# Fitting a nanobody to the RelE toxin

A phenylalanine sits in a loop of the bacterial addiction module toxin RelE, with leucines nearby and charged residues around them. Here a nanobody is mutated against that surface, each trial starting from the best design so far, the incumbent. All structures and binding outcomes are computed predictions, not measurements.

Target sequence: MVGAVEYKASVASDLRRLERRAALRVLATIERALGTRGRQGEALGGEFAGLYRLRAGDYRVIYARTDRGYLVLRIAHRGEVYRDAPRRPG

Starting nanobody: QLQLVESGGGLVQAGGSMRLSCAASRNADIVFMGWHRQAPGKQRELVAKILIDRITYADSVKGRFTISRDNTKNTVYLQMNSLKVEDTAVYYCAAFDLDSIGPYWGQGTQVTVSS

Folding the sequences together gives this model.
């Protein structure tokens, strides 16, 4: 089912920054995880329900569930994935 | 770093209305914006969110609260009508920014509903 996984336009730039072999492996991982059974990634915490992270080797894929399946939002090296969120005051 | 600035809180009588605003400090690619609240002695809970283009409300506020977003200003609003004493809490704005790949929280604004 190919129509279950869509990509935000900016992800093309993310992929172009990767070596060709790495980009192909990341895309294959995305298709295997999201294209066949639905959700395979980790939730980004209960406060951000609907956002998920999928591990693809040294890379992380940020995606969301949509009415039509999944939308891939960002592909980044694991060292660039989000860090400490500001804690609530007091 | 992205900062979220809440405004609009304060004291209101039960049955009244109040509008909260939360503005991002710079242009950013934000895919999640929402409001959470924390009453004294309770855990923080989701009130309303916009994820991409989908809006979700907590059951306790459906029909009374409305979330909206002005993408041209990177601002999310929470219109709160028919306020109840149980709505008293610190309200926090939350966002997820794709440019920096990270979650952000505001410092919170107090909403107090008196009977």

Numbering runs sequentially along each chain, without an antibody scheme. The phenylalanine is RelE Phe48, initially surrounded by the binder's Phe32 in CDR1, Ala94, Phe96 and Pro103 in CDR3, and Trp105 in the framework. Nearby, RelE's strands present Leu51, Leu71 and Leu73. All mutations are in the binder.

## The Phe48 loop and neighboring strands

Trial 1 makes Phe32Trp + Ala94Trp, and predicted affinity decreases sharply. Both original residues touch RelE Phe48, with Phe32 also reaching RelE Leu51. The variant has no reliable pose. Two added indole rings may crowd the loop, though neither can be blamed alone.

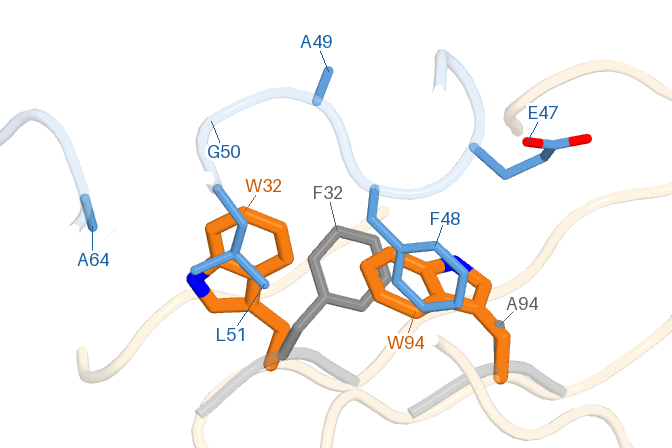
Phe32Trp + Ala94Trp overlaid on the earlier pose near RelE Phe48 and Leu51, with old side chains gray, new ones orange and target residues blue. Only one of the repeated predictions is pictured each time, with dashes for its possible hydrogen bonds; the description keeps to bonds found in a majority of the models.

Trial 2 brings Leu51Phe + Ile52Leu + Arg54Asn to CDR2: modelled binding goes far down. In the incumbent, binder Leu51 rests on RelE Gly50 and Leu51, Ile52 meets RelE Leu71 and Leu73, and Arg54 pairs with RelE Asp67. The new contacts are uncertain, but neutral asparagine cannot keep that salt bridge.

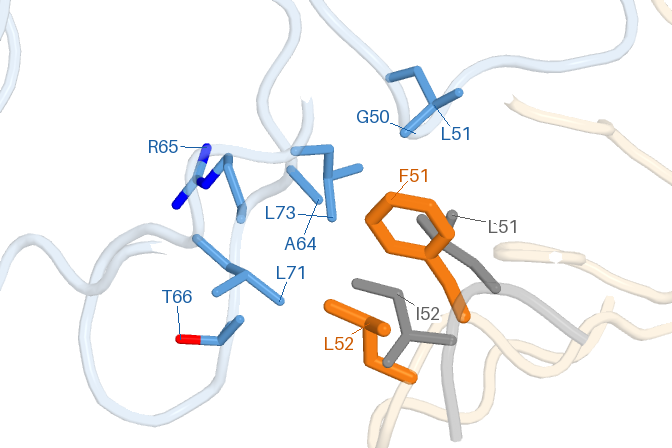
Leu51Phe + Ile52Leu beside RelE Gly50, Leu51, Leu71 and Leu73.

In trial 3, the predicted outcome of Ile52Val + Phe96Leu is a large loss. Binder Phe96 lies against RelE Leu44, Phe48, Leu51 and Tyr82. Shrinking both side chains may leave hydrophobic surface uncovered, although no dependable structure confirms this.

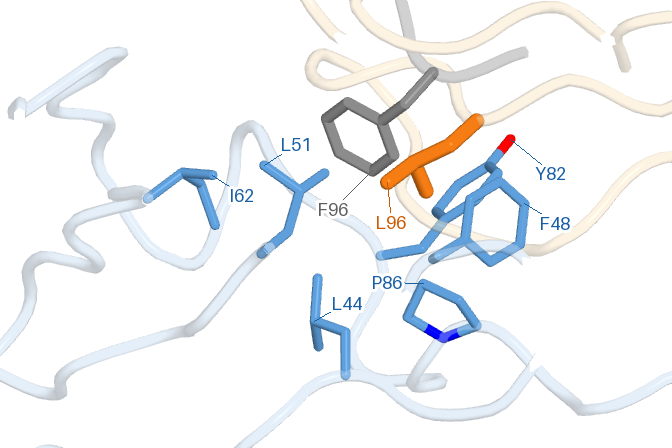
Phe96Leu among RelE Leu44, Phe48, Leu51 and Tyr82.

With Leu51Val + Leu98Val + Gly102Thr in trial 4, the computed hold loosens. Binder Val51 keeps its partners, and position 102 remains peripheral. In CDR3, Val98 still touches RelE Leu73 but loses leucine's contact with RelE Lys8 and its backbone hydrogen bond to RelE Arg74. Those losses may contribute, as may binder Asp53 now approaching the like-charged RelE Asp67.

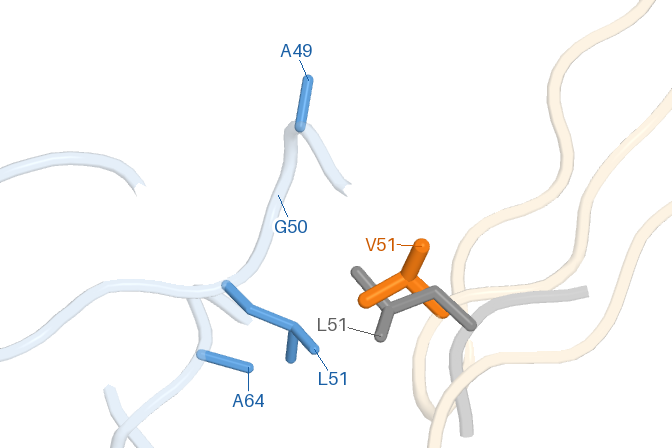
Leu51Val next to RelE Gly50 and Leu51.

## Backbone contacts and the charged rim

Following Lys49Glu + Gly102Leu + Tyr104Trp in trial 5, expected affinity drops steeply. Lys49 in CDR2 hydrogen-bonds to the backbone of RelE Ala49, while the other two positions only graze the target. Glutamate cannot replace lysine as a donor, a possible reason the variant finds no convincing placement.

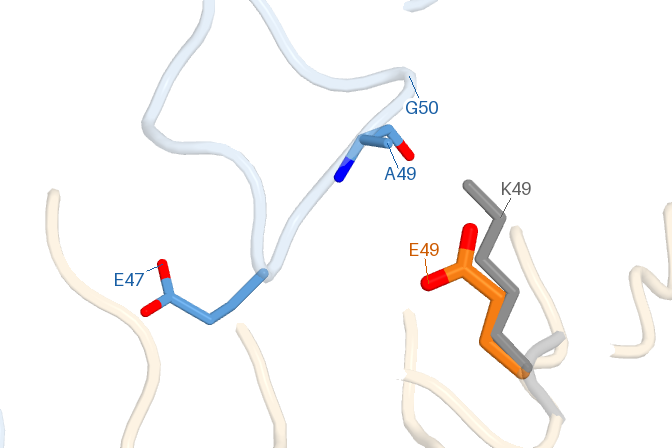
Lys49Glu overlaid on the earlier pose near RelE Glu47, Ala49 and Gly50.

Trial 6 is Lys49Tyr + Arg54His + Ile101Arg: predicted binding falls a long way. Ile101 in CDR3 nestles against RelE Arg74, Glu80 and Val81, and shares a backbone hydrogen bond with RelE Tyr82. This variant adds charge there while replacing two polar anchors in CDR2, and its geometry is unresolved.

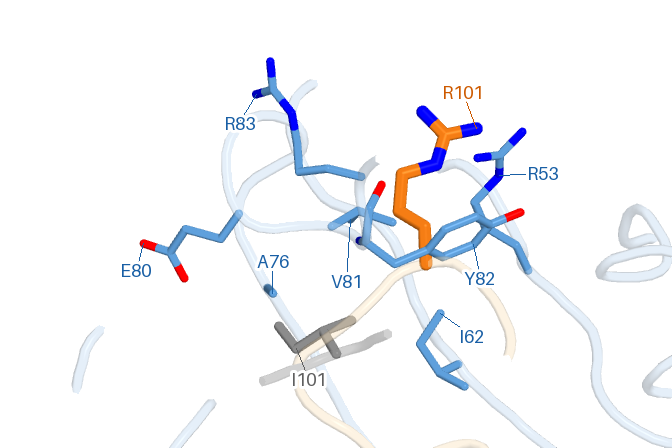
Ile101Arg overlaid on the earlier pose near RelE Glu80, Val81 and Tyr82.

The modelled result of trial 7, Val31Thr + Phe32Met + Leu98Asp, is a heavy loss. Together, the original residues cover RelE Phe48, Leu51 and Leu73. No trustworthy pose emerges, but burying a hydroxyl and a carboxylate against leucines would probably be costly.

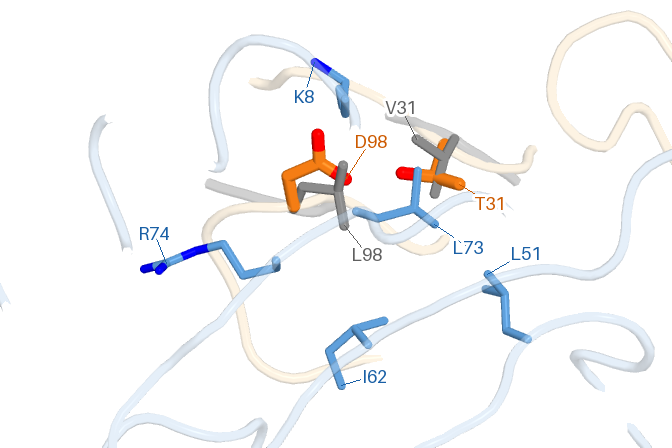
Leu98Asp + Val31Thr overlaid on the earlier pose near RelE Lys8, Leu51 and Leu73.

With Ile101Glu + Tyr104Leu in trial 8, the predicted grip weakens. Binder Glu101 trades isoleucine's partners for RelE Ile62 and a salt bridge to RelE Arg60, while Leu104 makes no lasting contact. The pose shifts, and binder Pro103 leaves RelE Tyr82. The new ion pair apparently cannot repay what is lost.

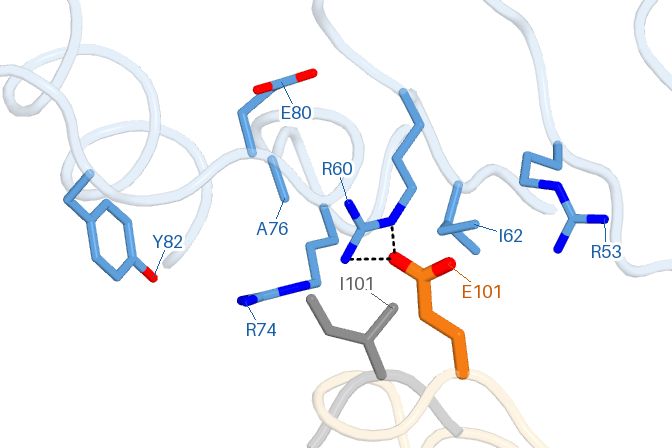
Ile101Glu near RelE Arg60, Ile62 and Arg74.

## CDR1 and CDR3 over the hydrophobic patch

Computed affinity after Phe32Leu + Ile52Leu, trial 9, decreases greatly. Both swaps preserve hydrophobicity, yet the binder cannot be placed reliably. Shape may matter: one removes a flat ring beside RelE Phe48, and the other moves a branch point beside RelE Leu71 and Leu73.

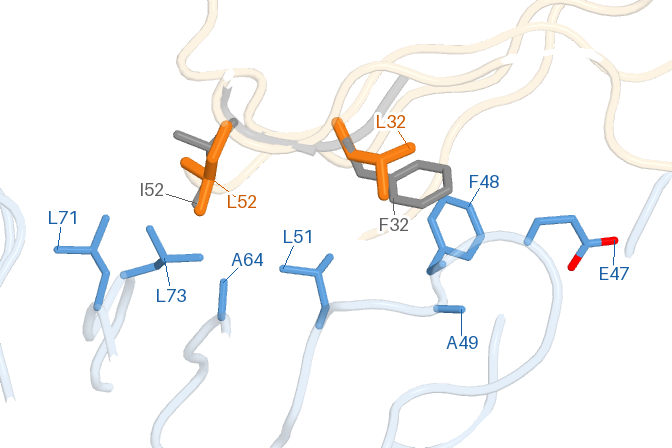
Phe32Leu + Ile52Leu facing RelE Phe48, Leu51, Leu71 and Leu73.

Trial 10 is Phe96Tyr + Gly102Arg + Pro103Gly: predicted binding goes up, and all three mutations enter the incumbent. Binder Tyr96 keeps RelE Leu44, Phe48 and Leu51 but loses RelE Tyr82. Arg102 has no stable partner, and Gly103 only brushes RelE Phe48, where proline sat snugly. Binder Ile101 gains RelE Ile62, while some framework packing disappears. These contacts do not readily explain the gain.

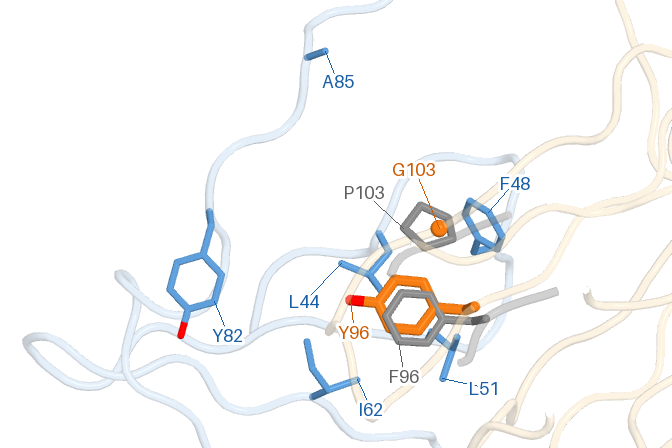
Phe96Tyr + Pro103Gly around RelE Leu44, Phe48 and Tyr82.

In trial 11, the expected outcome of Phe32Leu + Arg102Gly + Gly103Pro is a major loss, with no clear pose. Two mutations simply restore starting residues, so suspicion falls on removing the ring that meets RelE Phe48 and Leu51. However, the restored loop might also suit binder Tyr96 poorly.

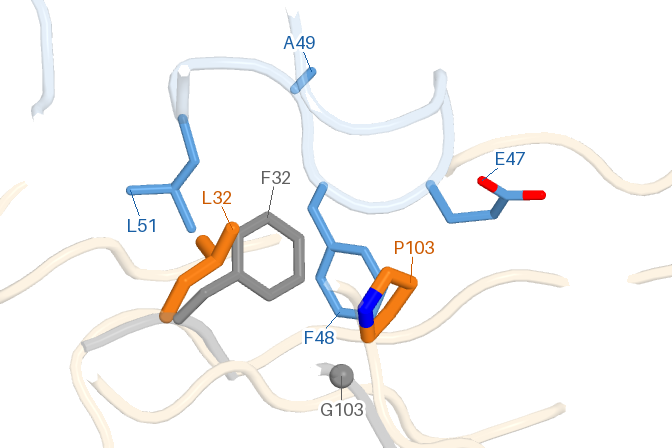
Phe32Leu + Gly103Pro overlaid on the earlier pose near RelE Phe48 and Leu51.

With Val31Pro + Phe32Leu + Arg54Lys in trial 12, the modelled hold slackens. Binder Leu32 retains phenylalanine's partners, while position 31 switches from RelE Leu51 to Leu73. Lys54 keeps its charge but loses the salt bridge to RelE Asp67, perhaps for want of arginine's reach. Binder Leu98 also slips off RelE Lys8.

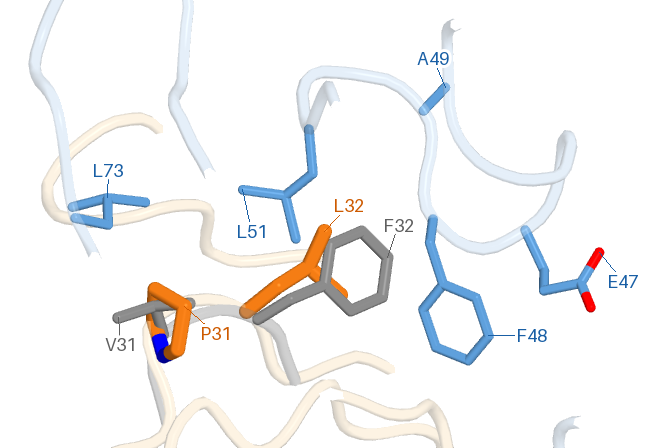
Phe32Leu + Val31Pro beside RelE Phe48, Leu51 and Leu73.

Predicted affinity following Arg54Asn + Ala95Ile + Tyr96Leu, trial 13, falls sharply. The variant gives up the charge facing RelE Asp67 and the ring spanning RelE Leu44, Phe48 and Leu51, and enlarges an alanine that scarcely reaches the target. Without a credible pose, any of these could be responsible.

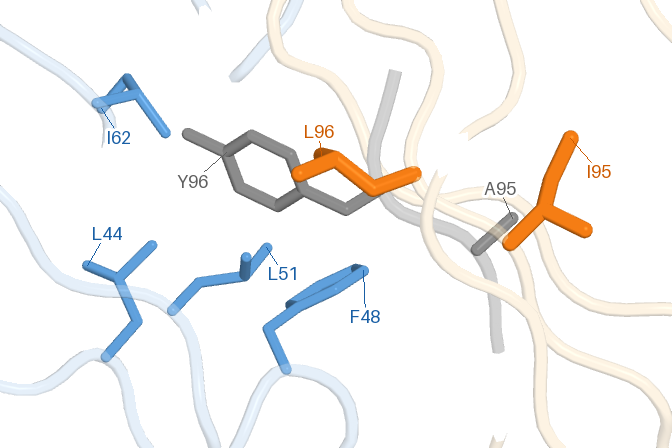
Tyr96Leu + Ala95Ile near RelE Leu44, Phe48 and Leu51.

## From the Arg74 strand to the Glu47 loop

Trial 14 makes Leu98His + Ser100Tyr: computed binding plunges. Binder Leu98 lies among RelE Lys8, Ile62, Leu73 and Arg74, whereas Ser100 merely skims RelE Glu80. The new arrangement is uncertain, but polar histidine may fit poorly against those hydrocarbon surfaces, and tyrosine may lack room.

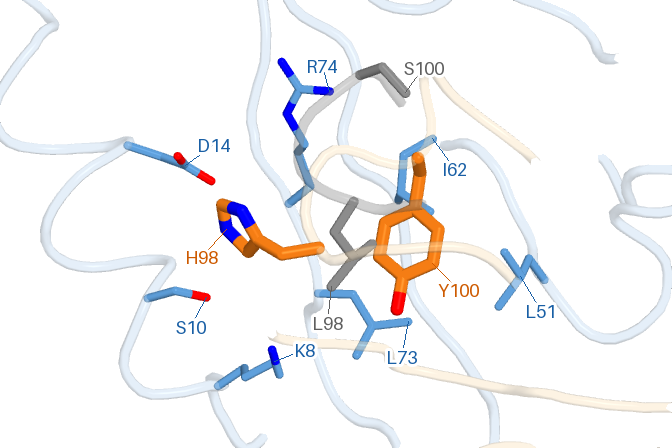
Leu98His + Ser100Tyr near RelE Lys8, Leu73 and Arg74.

For Phe32Trp + Ile52Met + Gly103Tyr in trial 15, the predicted result is a severe loss. Binder Phe32 and Gly103 both border RelE Phe48, and Ile52 touches RelE Leu73. Crowding at the loop or a more flexible chain on the strand could explain why no settled pose appears.

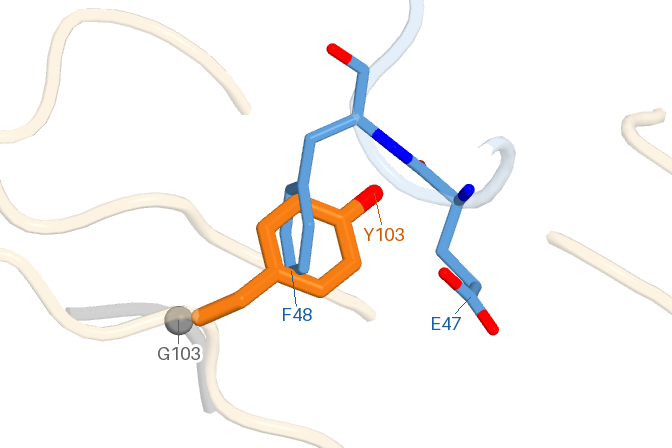
Gly103Tyr overlaid on the earlier pose beside RelE Glu47 and Phe48.

With Phe32Trp + Asp53Gly in trial 16, the modelled hold tightens, and both mutations are kept. Binder Trp32 still meets RelE Phe48 and Leu51 and adds a hydrogen bond to the RelE Ala49 backbone, plausibly through its indole NH. Position 53 has no persistent contact before or after, though glycine could relax CDR2, so the credit cannot be divided. Elsewhere, binder Arg44 gains a salt bridge to RelE Glu47, Ile52 regains RelE Leu71, and Asp99 makes a backbone hydrogen bond to RelE Arg74, while Val31 leaves RelE Leu51.

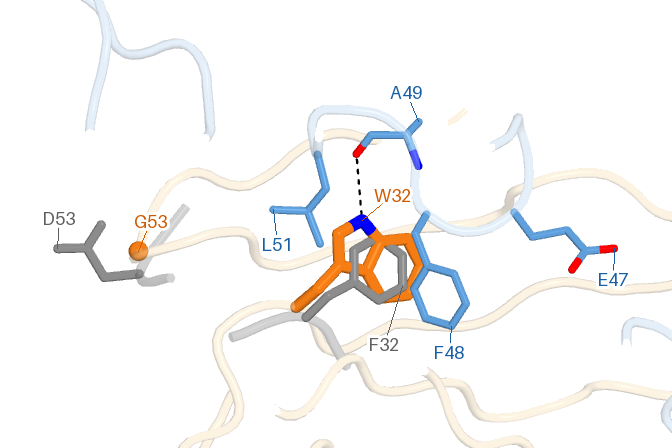
Phe32Trp + Asp53Gly with RelE Glu47, Phe48, Ala49 and Leu51.

## The whole interface

The best design carries Phe32Trp + Asp53Gly + Phe96Tyr + Gly102Arg + Pro103Gly. It is predicted to bind far better than the start, with a confidently modelled interface.

Final nanobody: QLQLVESGGGLVQAGGSMRLSCAASRNADIVWMGWHRQAPGKQRELVAKILIGRITYADSVKGRFTISRDNTKNTVYLQMNSLKVEDTAVYYCAAYDLDSIRGYWGQGTQVTVSS

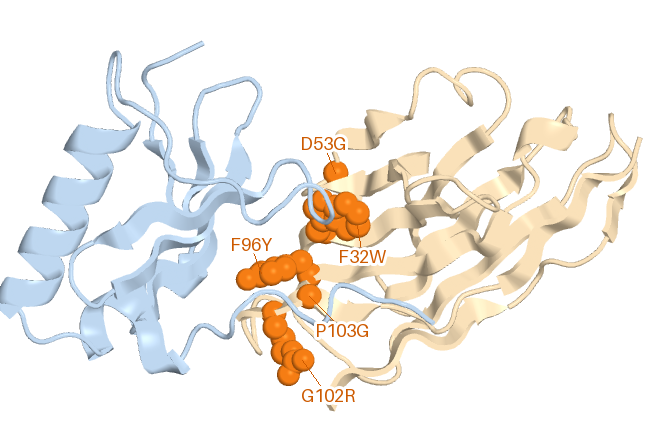
The final complex, with RelE pale blue, the binder pale orange and side chains that differ from the start as orange spheres.

The predictions favor aromatic rings at binder positions 32 and 96, covering RelE Phe48 and Leu51. Every variant with leucine at either position fares worse. Context matters, however: Trp32 accompanies a gain alongside Gly53, but losses in variants that also put a bulky ring at 94 or 103.

Around that core, they favor keeping the binder's aliphatic Leu51, Ile52, Leu98 and Ile101, along with its polar anchors: Asp29 for RelE Lys8, His36 and Arg44 for RelE Glu47, and Lys49 for the RelE Ala49 backbone. Replacing binder Arg54, reshaping Ile52, or placing charge at 98 or 101 appears only in losing variants. Since mutations always come in groups, treat these as changes to avoid rather than as individually proven causes.